Client: A tryptophan on a strand stands out in this mostly helical site on ArdA, a bacterial antirestriction protein. Here are the sequences.

Target: MPRSLKDDVISTAESFAANFADRGNFDFSVESLRPLDDLLDEISDFVTDDEHLDSVCSMAGCYIFEVARRNYGGEYYWAAEKEQPVLITGEPAFSISIFAFDKVRGRLANGSEDDIPFYFEGYVQAVEEGKKTGYNATIV

Starting minibinder: MTFLEFYFPKFPKIIELWKEEIEELEKEKAKNPSERIERQLKLAKKFLEMFKEMYEEYLEEIEKEKQ

Folding the sequences together gives this model.
Amino acid sequence: MPRSLKDDVISTAESFAANFADRGNFDFSVESLRPLDDLLDEISDFVTDDEHLDSVCSMAGCYIFEVARRNYGGEYYWAAEKEQPVLITGEPAFSISIFAFDKVRGRLANGSEDDIPFYFEGYVQAVEEGKKTGYNATIV
Amino acid sequence: MTFLEFYFPKFPKIIELWKEEIEELEKEKAKNPSERIERQLKLAKKFLEMFKEMYEEYLEEIEKEKQ
Repeated sequence: MPRSLKDDVISTAESFAANFADRGNFDFSVESLRPLDDLLDEISDFVTDDEHLDSVCSMAGCYIFEVARRNYGGEYYWAAEKEQPVLITGEPAFSISIFAFDKVRGRLANGSEDDIPFYFEGYVQAVEEGKKTGYNATIV
Repeated sequence: MTFLEFYFPKFPKIIELWKEEIEELEKEKAKNPSERIERQLKLAKKFLEMFKEMYEEYLEEIEKEKQ
């Protein structure tokens, strides 16, 4: 009955995918991060204040989190200091952490240099290194 | 704490912010219609509806937990 952090992230990501289905095939594949990035580029044209940004970051960030978790595994934790979830992949053998809300915020503020598919490739490479060597990182 | 427990107190403000954004875009559309404004309105309305749905669903869950 009680809600969990994982349940909240999942339900938010699924609501995002359903509500924006006309803008891309949001099937939680890694490939779906391209239409996500295109959508964020369009949103960045008119969302400039922090409160609108926060709302977009949480919605799109949950989608990115679920792409990562569904394809590479991991567990969610609440990062109280940052007031957002963190996904940690690889435990206990290794630990690769991402803060998807922060990454969406950077994409919206900084533009295509913080391209979501490119960021996600860095996460995938870190997970693969973790499997091979036990490498640990927070992907920023 | 869960993500929605953190955000639940903020939802009324978020909903009002998206309503205000839609109002401003409608005013701009009336003055300077464009495909860009139409796309921005569609996006803003989607965000508003998404937050309203999430807020109503969370309110229903709180009410059921009281029973």

Consultant: That is the target's Trp78, and the binder approaches the site with two helices. Every structure and outcome here is a computer prediction, not a measurement. Each round makes swaps in the incumbent, the best binder so far, and is compared with it.

Client: The binder's Arg39 forms a salt bridge with target Glu42. Judge Arg39Lys: does predicted binding drop?

Consultant: No, it holds steady, and the incumbent stays. Lysine only grazes Glu42, which suggests the bridge contributes little.

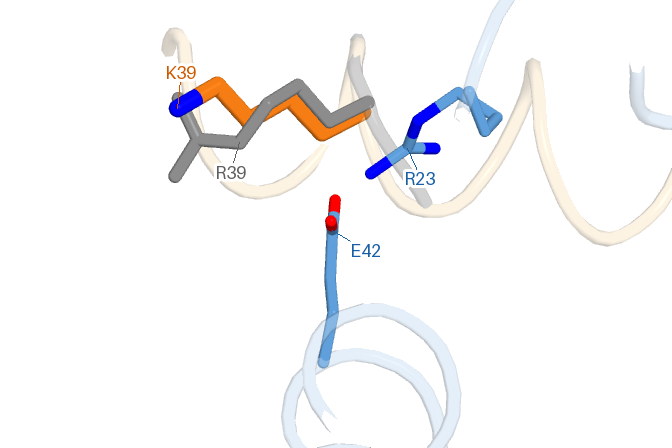
Arg39Lys near target Arg23 and Glu42, with the old side chain gray, the new one orange and target residues blue. The close-ups each come from a single predicted structure, whose polar contacts are dashed; the discussion ignores those that don't recur across predictions.

Client: Binder Phe3 touches target Asp8, Thr12, Ser58, Cys62 and Phe101, while Leu4 hydrogen-bonds to Asp8 through the backbone. With Phe3Leu/Leu4Tyr, would modelled binding get stronger?

Consultant: Yes, it would, and this becomes the incumbent. Leu3 lies against target Trp78, Pro85 and Phe101, Tyr4 reaches Arg3, and both make backbone hydrogen bonds with Asp8. Binder Glu57 also gains a salt bridge to Arg3. Leucine may fit that nonpolar cluster better, but neither swap can be credited alone.

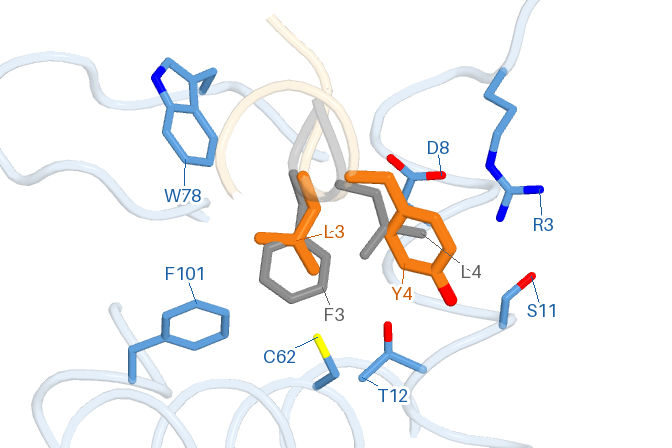
Phe3Leu/Leu4Tyr with target Arg3, Asp8, Trp78 and Phe101.

Client: Met50, on the second helix, rests against target Ser15, Phe16, Asn19, Phe20 and Met59. In the model, does Met50His tighten or loosen the complex?

Consultant: Neither, so we keep methionine. Histidine leaves both phenylalanines but hydrogen-bonds to Ser15, and binder Glu53 bonds to Ser15 and Asn19. Polar gains may offset the lost packing.

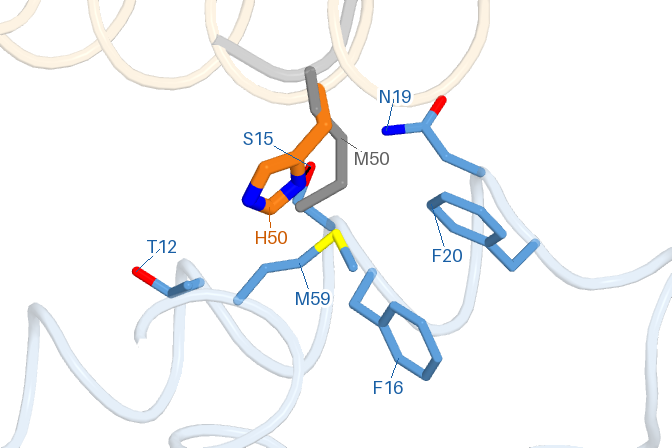
Met50His with target Ser15, Phe16, Phe20 and Met59.

Client: Binder Phe6 touches target Trp78 and Glu83, and Phe47 sits among target Phe20, Ile43, Val56 and Met59. Does predicted binding drop with Phe6Met/Phe47Asp?

Consultant: Yes, sharply, and the pair is discarded. The model cannot place this binder reliably, so there are no new contacts to read. Burying aspartate's charge in a greasy pocket is the likely problem, though the swap at position 6 may contribute.

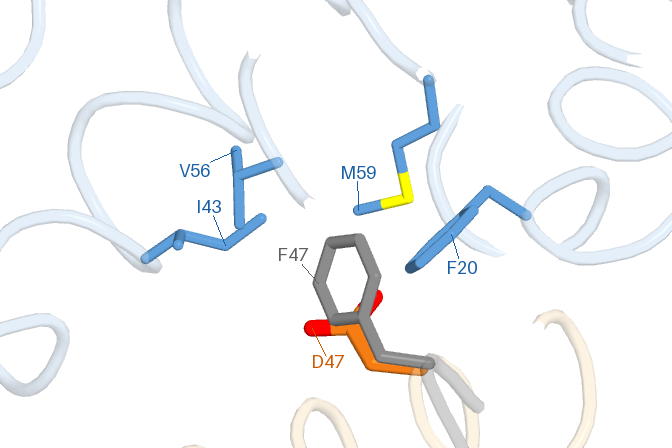
Phe47Asp with target Phe20, Ile43, Val56 and Met59.

Client: The binder's Met1 leans on target Trp78. Would Met1Trp strengthen predicted binding?

Consultant: No, it would weaken it, so Met1 stays. The new ring still touches Trp78, and the contacts don't explain the loss. Pairing aromatic rings is no guarantee of improvement.

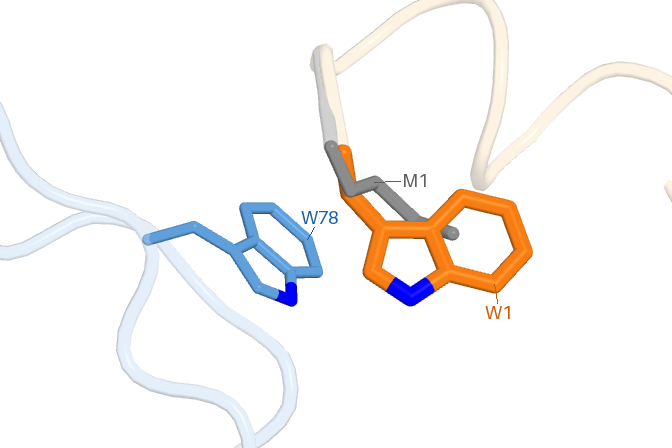
Met1Trp beside target Trp78.

Client: Glu21, on the first helix, only brushes target Phe46 and His52. Does Glu21Met tighten or loosen the modelled complex?

Consultant: It tightens it, giving a new incumbent. Methionine settles against target Phe46, Val47 and His52, and binder Trp18 now reaches Val47 too. A flexible, nonpolar chain probably covers this patch better than a carboxylate that prefers water.

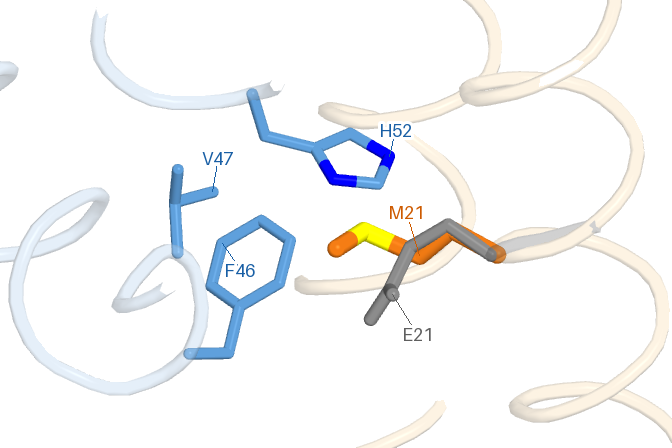
Glu21Met with target Phe46, Val47 and His52.

Client: Binder Tyr4 touches target Arg3 and Asp8, with that backbone bond to Asp8. Judge Tyr4Phe: does computed binding drop?

Consultant: No, it holds steady, and we keep tyrosine. Phenylalanine makes the same contacts, so the hydroxyl appears dispensable.

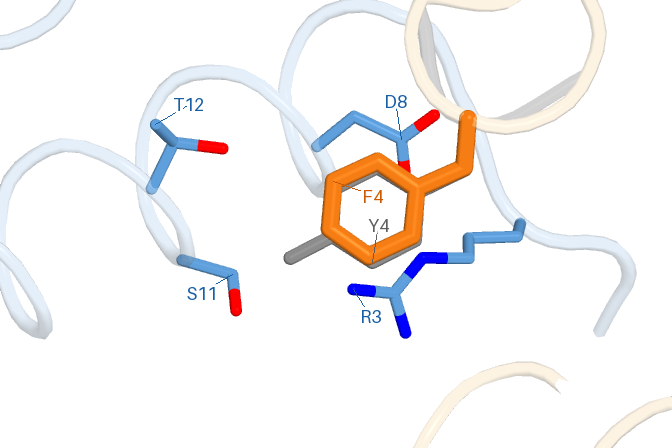
Tyr4Phe with target Arg3, Asp8, Ser11 and Thr12.

Client: Binder Glu49 skims target Asn19, and Tyr58 lies against target Arg3. If the binder carried Glu49His/Tyr58His, would predicted binding get stronger?

Consultant: No, it would stay about the same, so neither is kept. His49 remains marginal, His58 has no lasting contact, and binder Glu57 loses its bridge to Arg3. Those Arg3 contacts seem to matter little here.

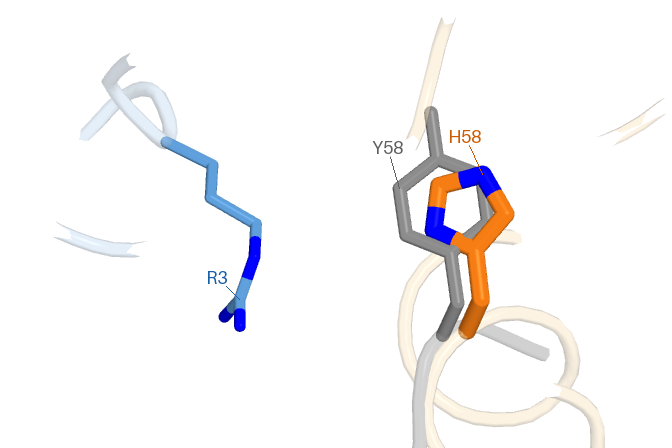
Tyr58His near target Arg3.

Client: Binder Trp18 touches target Val47, His52 and Val56 and hydrogen-bonds to Ser55. Does Trp18Ser tighten or loosen the modelled complex?

Consultant: It loosens it greatly, so tryptophan stays. Serine hydrogen-bonds to His52 but reaches neither valine, and binder Leu17 loses its backbone bond to His52. The large ring probably anchors this region, and a small polar group cannot fill its space.

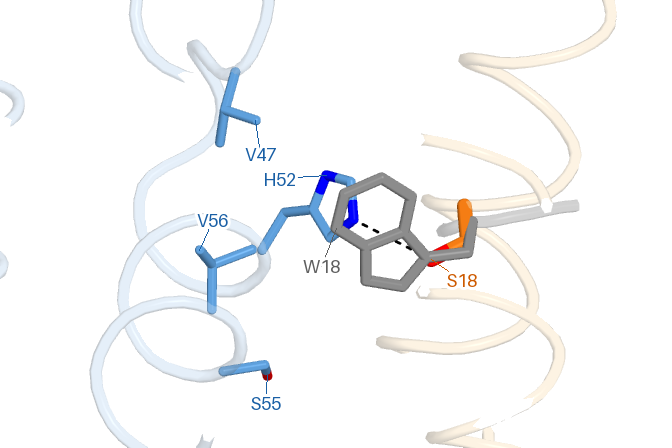
Trp18Ser with target Val47, His52, Ser55 and Val56.

Client: Binder Tyr4 still lies by target Arg3 and Asp8, and Phe6 by Trp78 and Glu83. Judge Tyr4Glu/Phe6Lys: does predicted binding drop?

Consultant: Yes, it drops, and the incumbent stands. Lys6 keeps touching Trp78 and forms a salt bridge with Glu83. However, Glu4 puts negative charge beside Asp8, and binder Thr2 loses its hydrogen bond to that residue. Repulsion is a plausible cause, as is losing the aromatic rings; this pair cannot separate them.

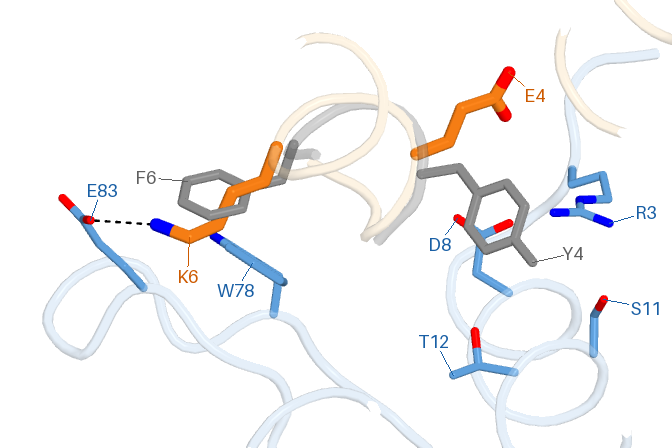
Tyr4Glu/Phe6Lys with target Arg3, Asp8, Trp78 and Glu83.

Client: Binder Met21 covers target Phe46, Val47 and His52. Lys46 on the binder touches target Phe20, bonds to Asn19's backbone and pairs with Asp22. Would Met21Ile/Lys46Asn strengthen modelled binding?

Consultant: No, it would weaken it, and both are dropped. Ile21 no longer reaches Val47, while Asn46 retains the Asn19 and Phe20 contacts but loses the salt bridge. Either the shorter reach or the missing charge could be responsible.

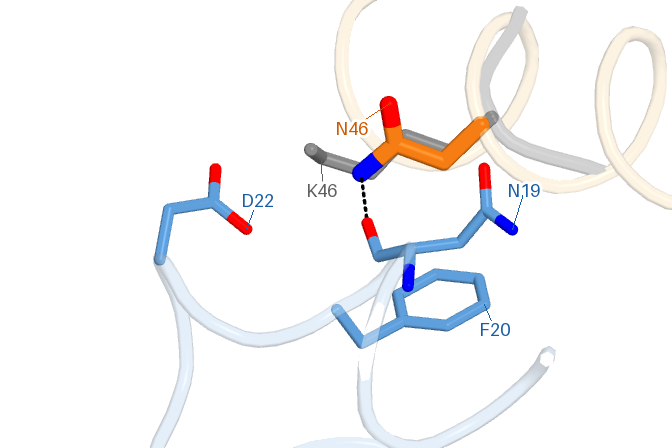
Lys46Asn with target Asn19, Phe20 and Asp22.

Client: Binder Glu57 bridges to target Arg3, and Lys66 has no stable partner on the target. In the model, does Glu57Leu/Lys66Asn tighten or loosen the complex?

Consultant: Neither, and the incumbent remains. Neither new residue holds a target contact, though binder Tyr4 gains a hydrogen bond to target Thr12. Again the Arg3 bridge looks expendable, perhaps because water competes for such charges.

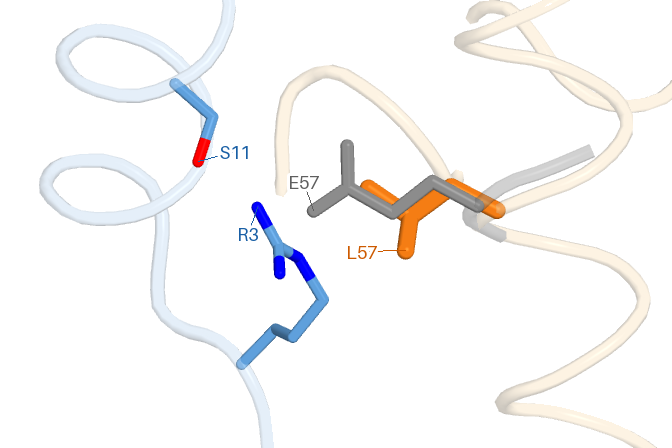
Glu57Leu near target Arg3 and Ser11.

Client: Binder Leu17 touches target Glu51 and His52, with a backbone bond to the latter. Does predicted binding drop with Leu17Arg?

Consultant: No, it holds steady, so leucine stays. Arginine preserves those contacts and adds a salt bridge to target Asp49, while binder Trp18 slips off Val47. The changes may cancel, or the bridge may be worth little.

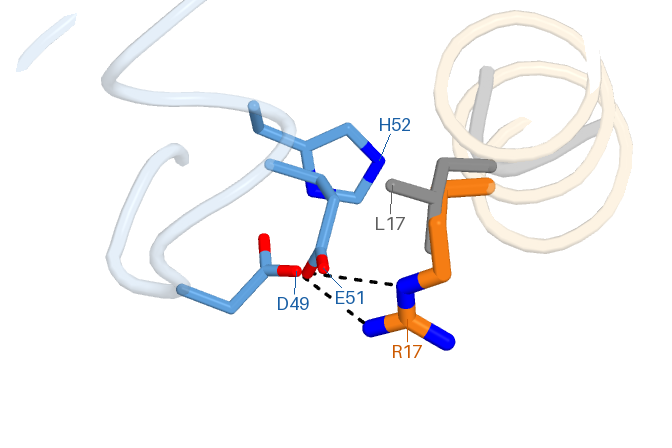
Leu17Arg with target Asp49, Glu51 and His52.

Client: Binder Tyr4 meets target Arg3 and Asp8, and Phe47 meets Phe20, Ile43, Val56 and Met59. Would Tyr4Phe/Phe47Leu make computed binding stronger?

Consultant: No, it would stay about the same, and the pair is set aside. Phe4 keeps Arg3 and the backbone bond, Leu47 retains only Phe20, and binder Leu3 gains target Leu5 and Val9. Since Tyr4Phe alone is neutral, the pocket seems to tolerate a smaller nonpolar residue, at least in this combination.

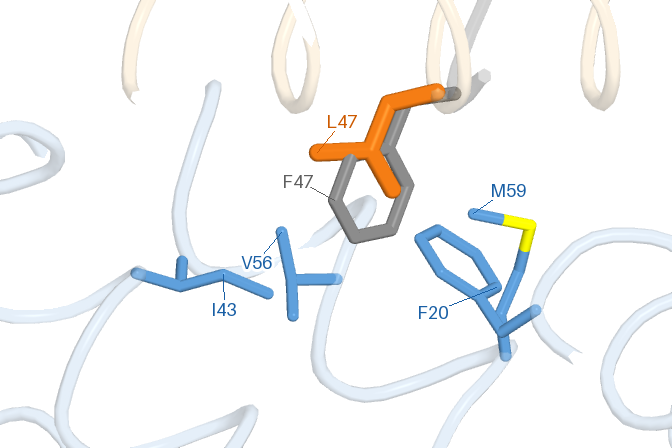
Phe47Leu, paired with Tyr4Phe, near target Phe20, Ile43, Val56 and Met59.

Client: Binder Lys13 now just grazes target Glu51, and Leu25 hardly reaches target Phe46. Does Lys13His/Leu25Lys tighten or loosen the modelled complex?

Consultant: It tightens it, and this becomes the incumbent. His13 rests against Glu51 and hydrogen-bonds to it, while Lys25 lies on Phe46, presumably using its hydrocarbon stem. Both loose contacts become firmer, so either swap or both may help.

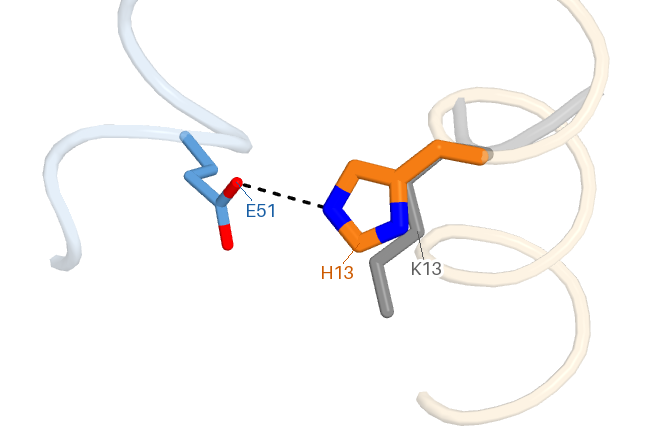
Lys13His beside target Glu51.

Client: Binder Phe47 still fills the pocket of target Phe20, Ile43, Val56 and Met59, and Glu61 touches target Arg3. Judge Phe47Leu/Glu61Ile: does predicted binding drop?

Consultant: Yes, it drops, so neither is adopted. Leu47 keeps Phe20 and Met59, and Ile61 still touches Arg3, but binder Met50 loses Phe20 and Tyr58 loses Arg3. Leu47's earlier tolerance casts suspicion on removing the acid near Arg3. Still, the incumbent has changed since then, and a less well filled pocket may contribute.

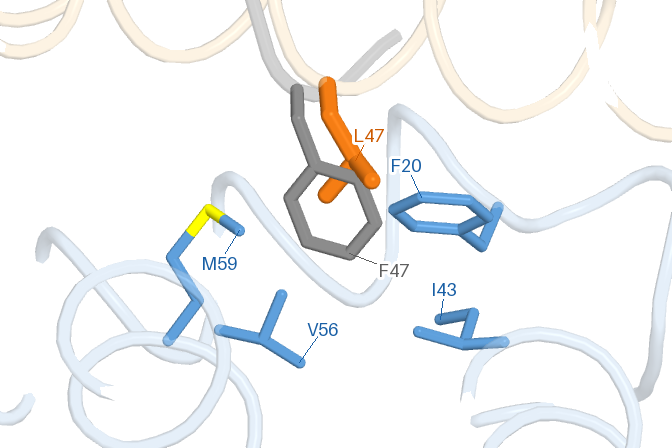
Phe47Leu, paired with Glu61Ile, near target Phe20, Ile43, Val56 and Met59.

Client: Which design comes out best overall?

Consultant: The one carrying Phe3Leu/Leu4Tyr/Lys13His/Glu21Met/Leu25Lys. It is predicted to bind far better than the start, with a confidently modelled interface.

Final sequence: MTLYEFYFPKFPHIIELWKEMIEEKEKEKAKNPSERIERQLKLAKKFLEMFKEMYEEYLEEIEKEKQ

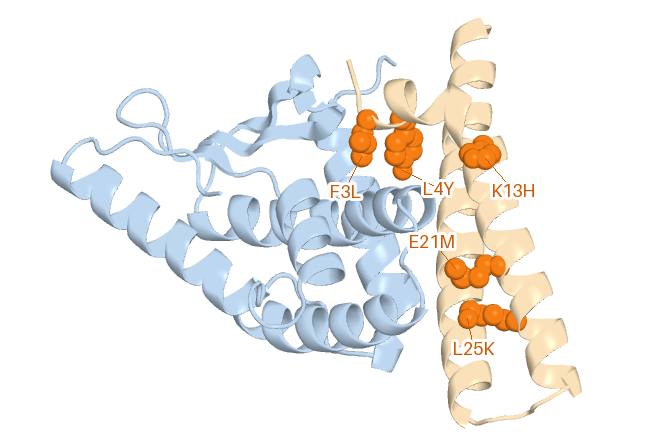
The whole final complex, with the target pale blue, the binder pale orange and side chains that differ from the start as orange spheres.

Client: What does this target want from a binder?

Consultant: The predictions favor nonpolar coverage with well-placed polar contacts around it. The clearest cases are tryptophan at binder position 18, against target Val47, His52 and Val56, and methionine at 21, over target Phe46. Position 47 appears to need a hydrophobic side chain for the pocket by target Phe20 and Met59, with phenylalanine the safer choice.

Near target Trp78 and Asp8, the model favors Leu3 together with an aromatic ring at 4, while retaining Met1 and Phe6. His13 and Lys25 are favored as a pair. Binder Lys46 and Glu61 are worth keeping, though their individual roles are unresolved.

The predictions argue against shrinking Trp18 to serine or putting tryptophan at position 1 and, less certainly, against acids in the hydrophobic pocket or beside target Asp8. Salt bridges from binder positions 17, 39 and 57 come and go with little predicted effect, so a charge pair alone is a weak reason for a swap.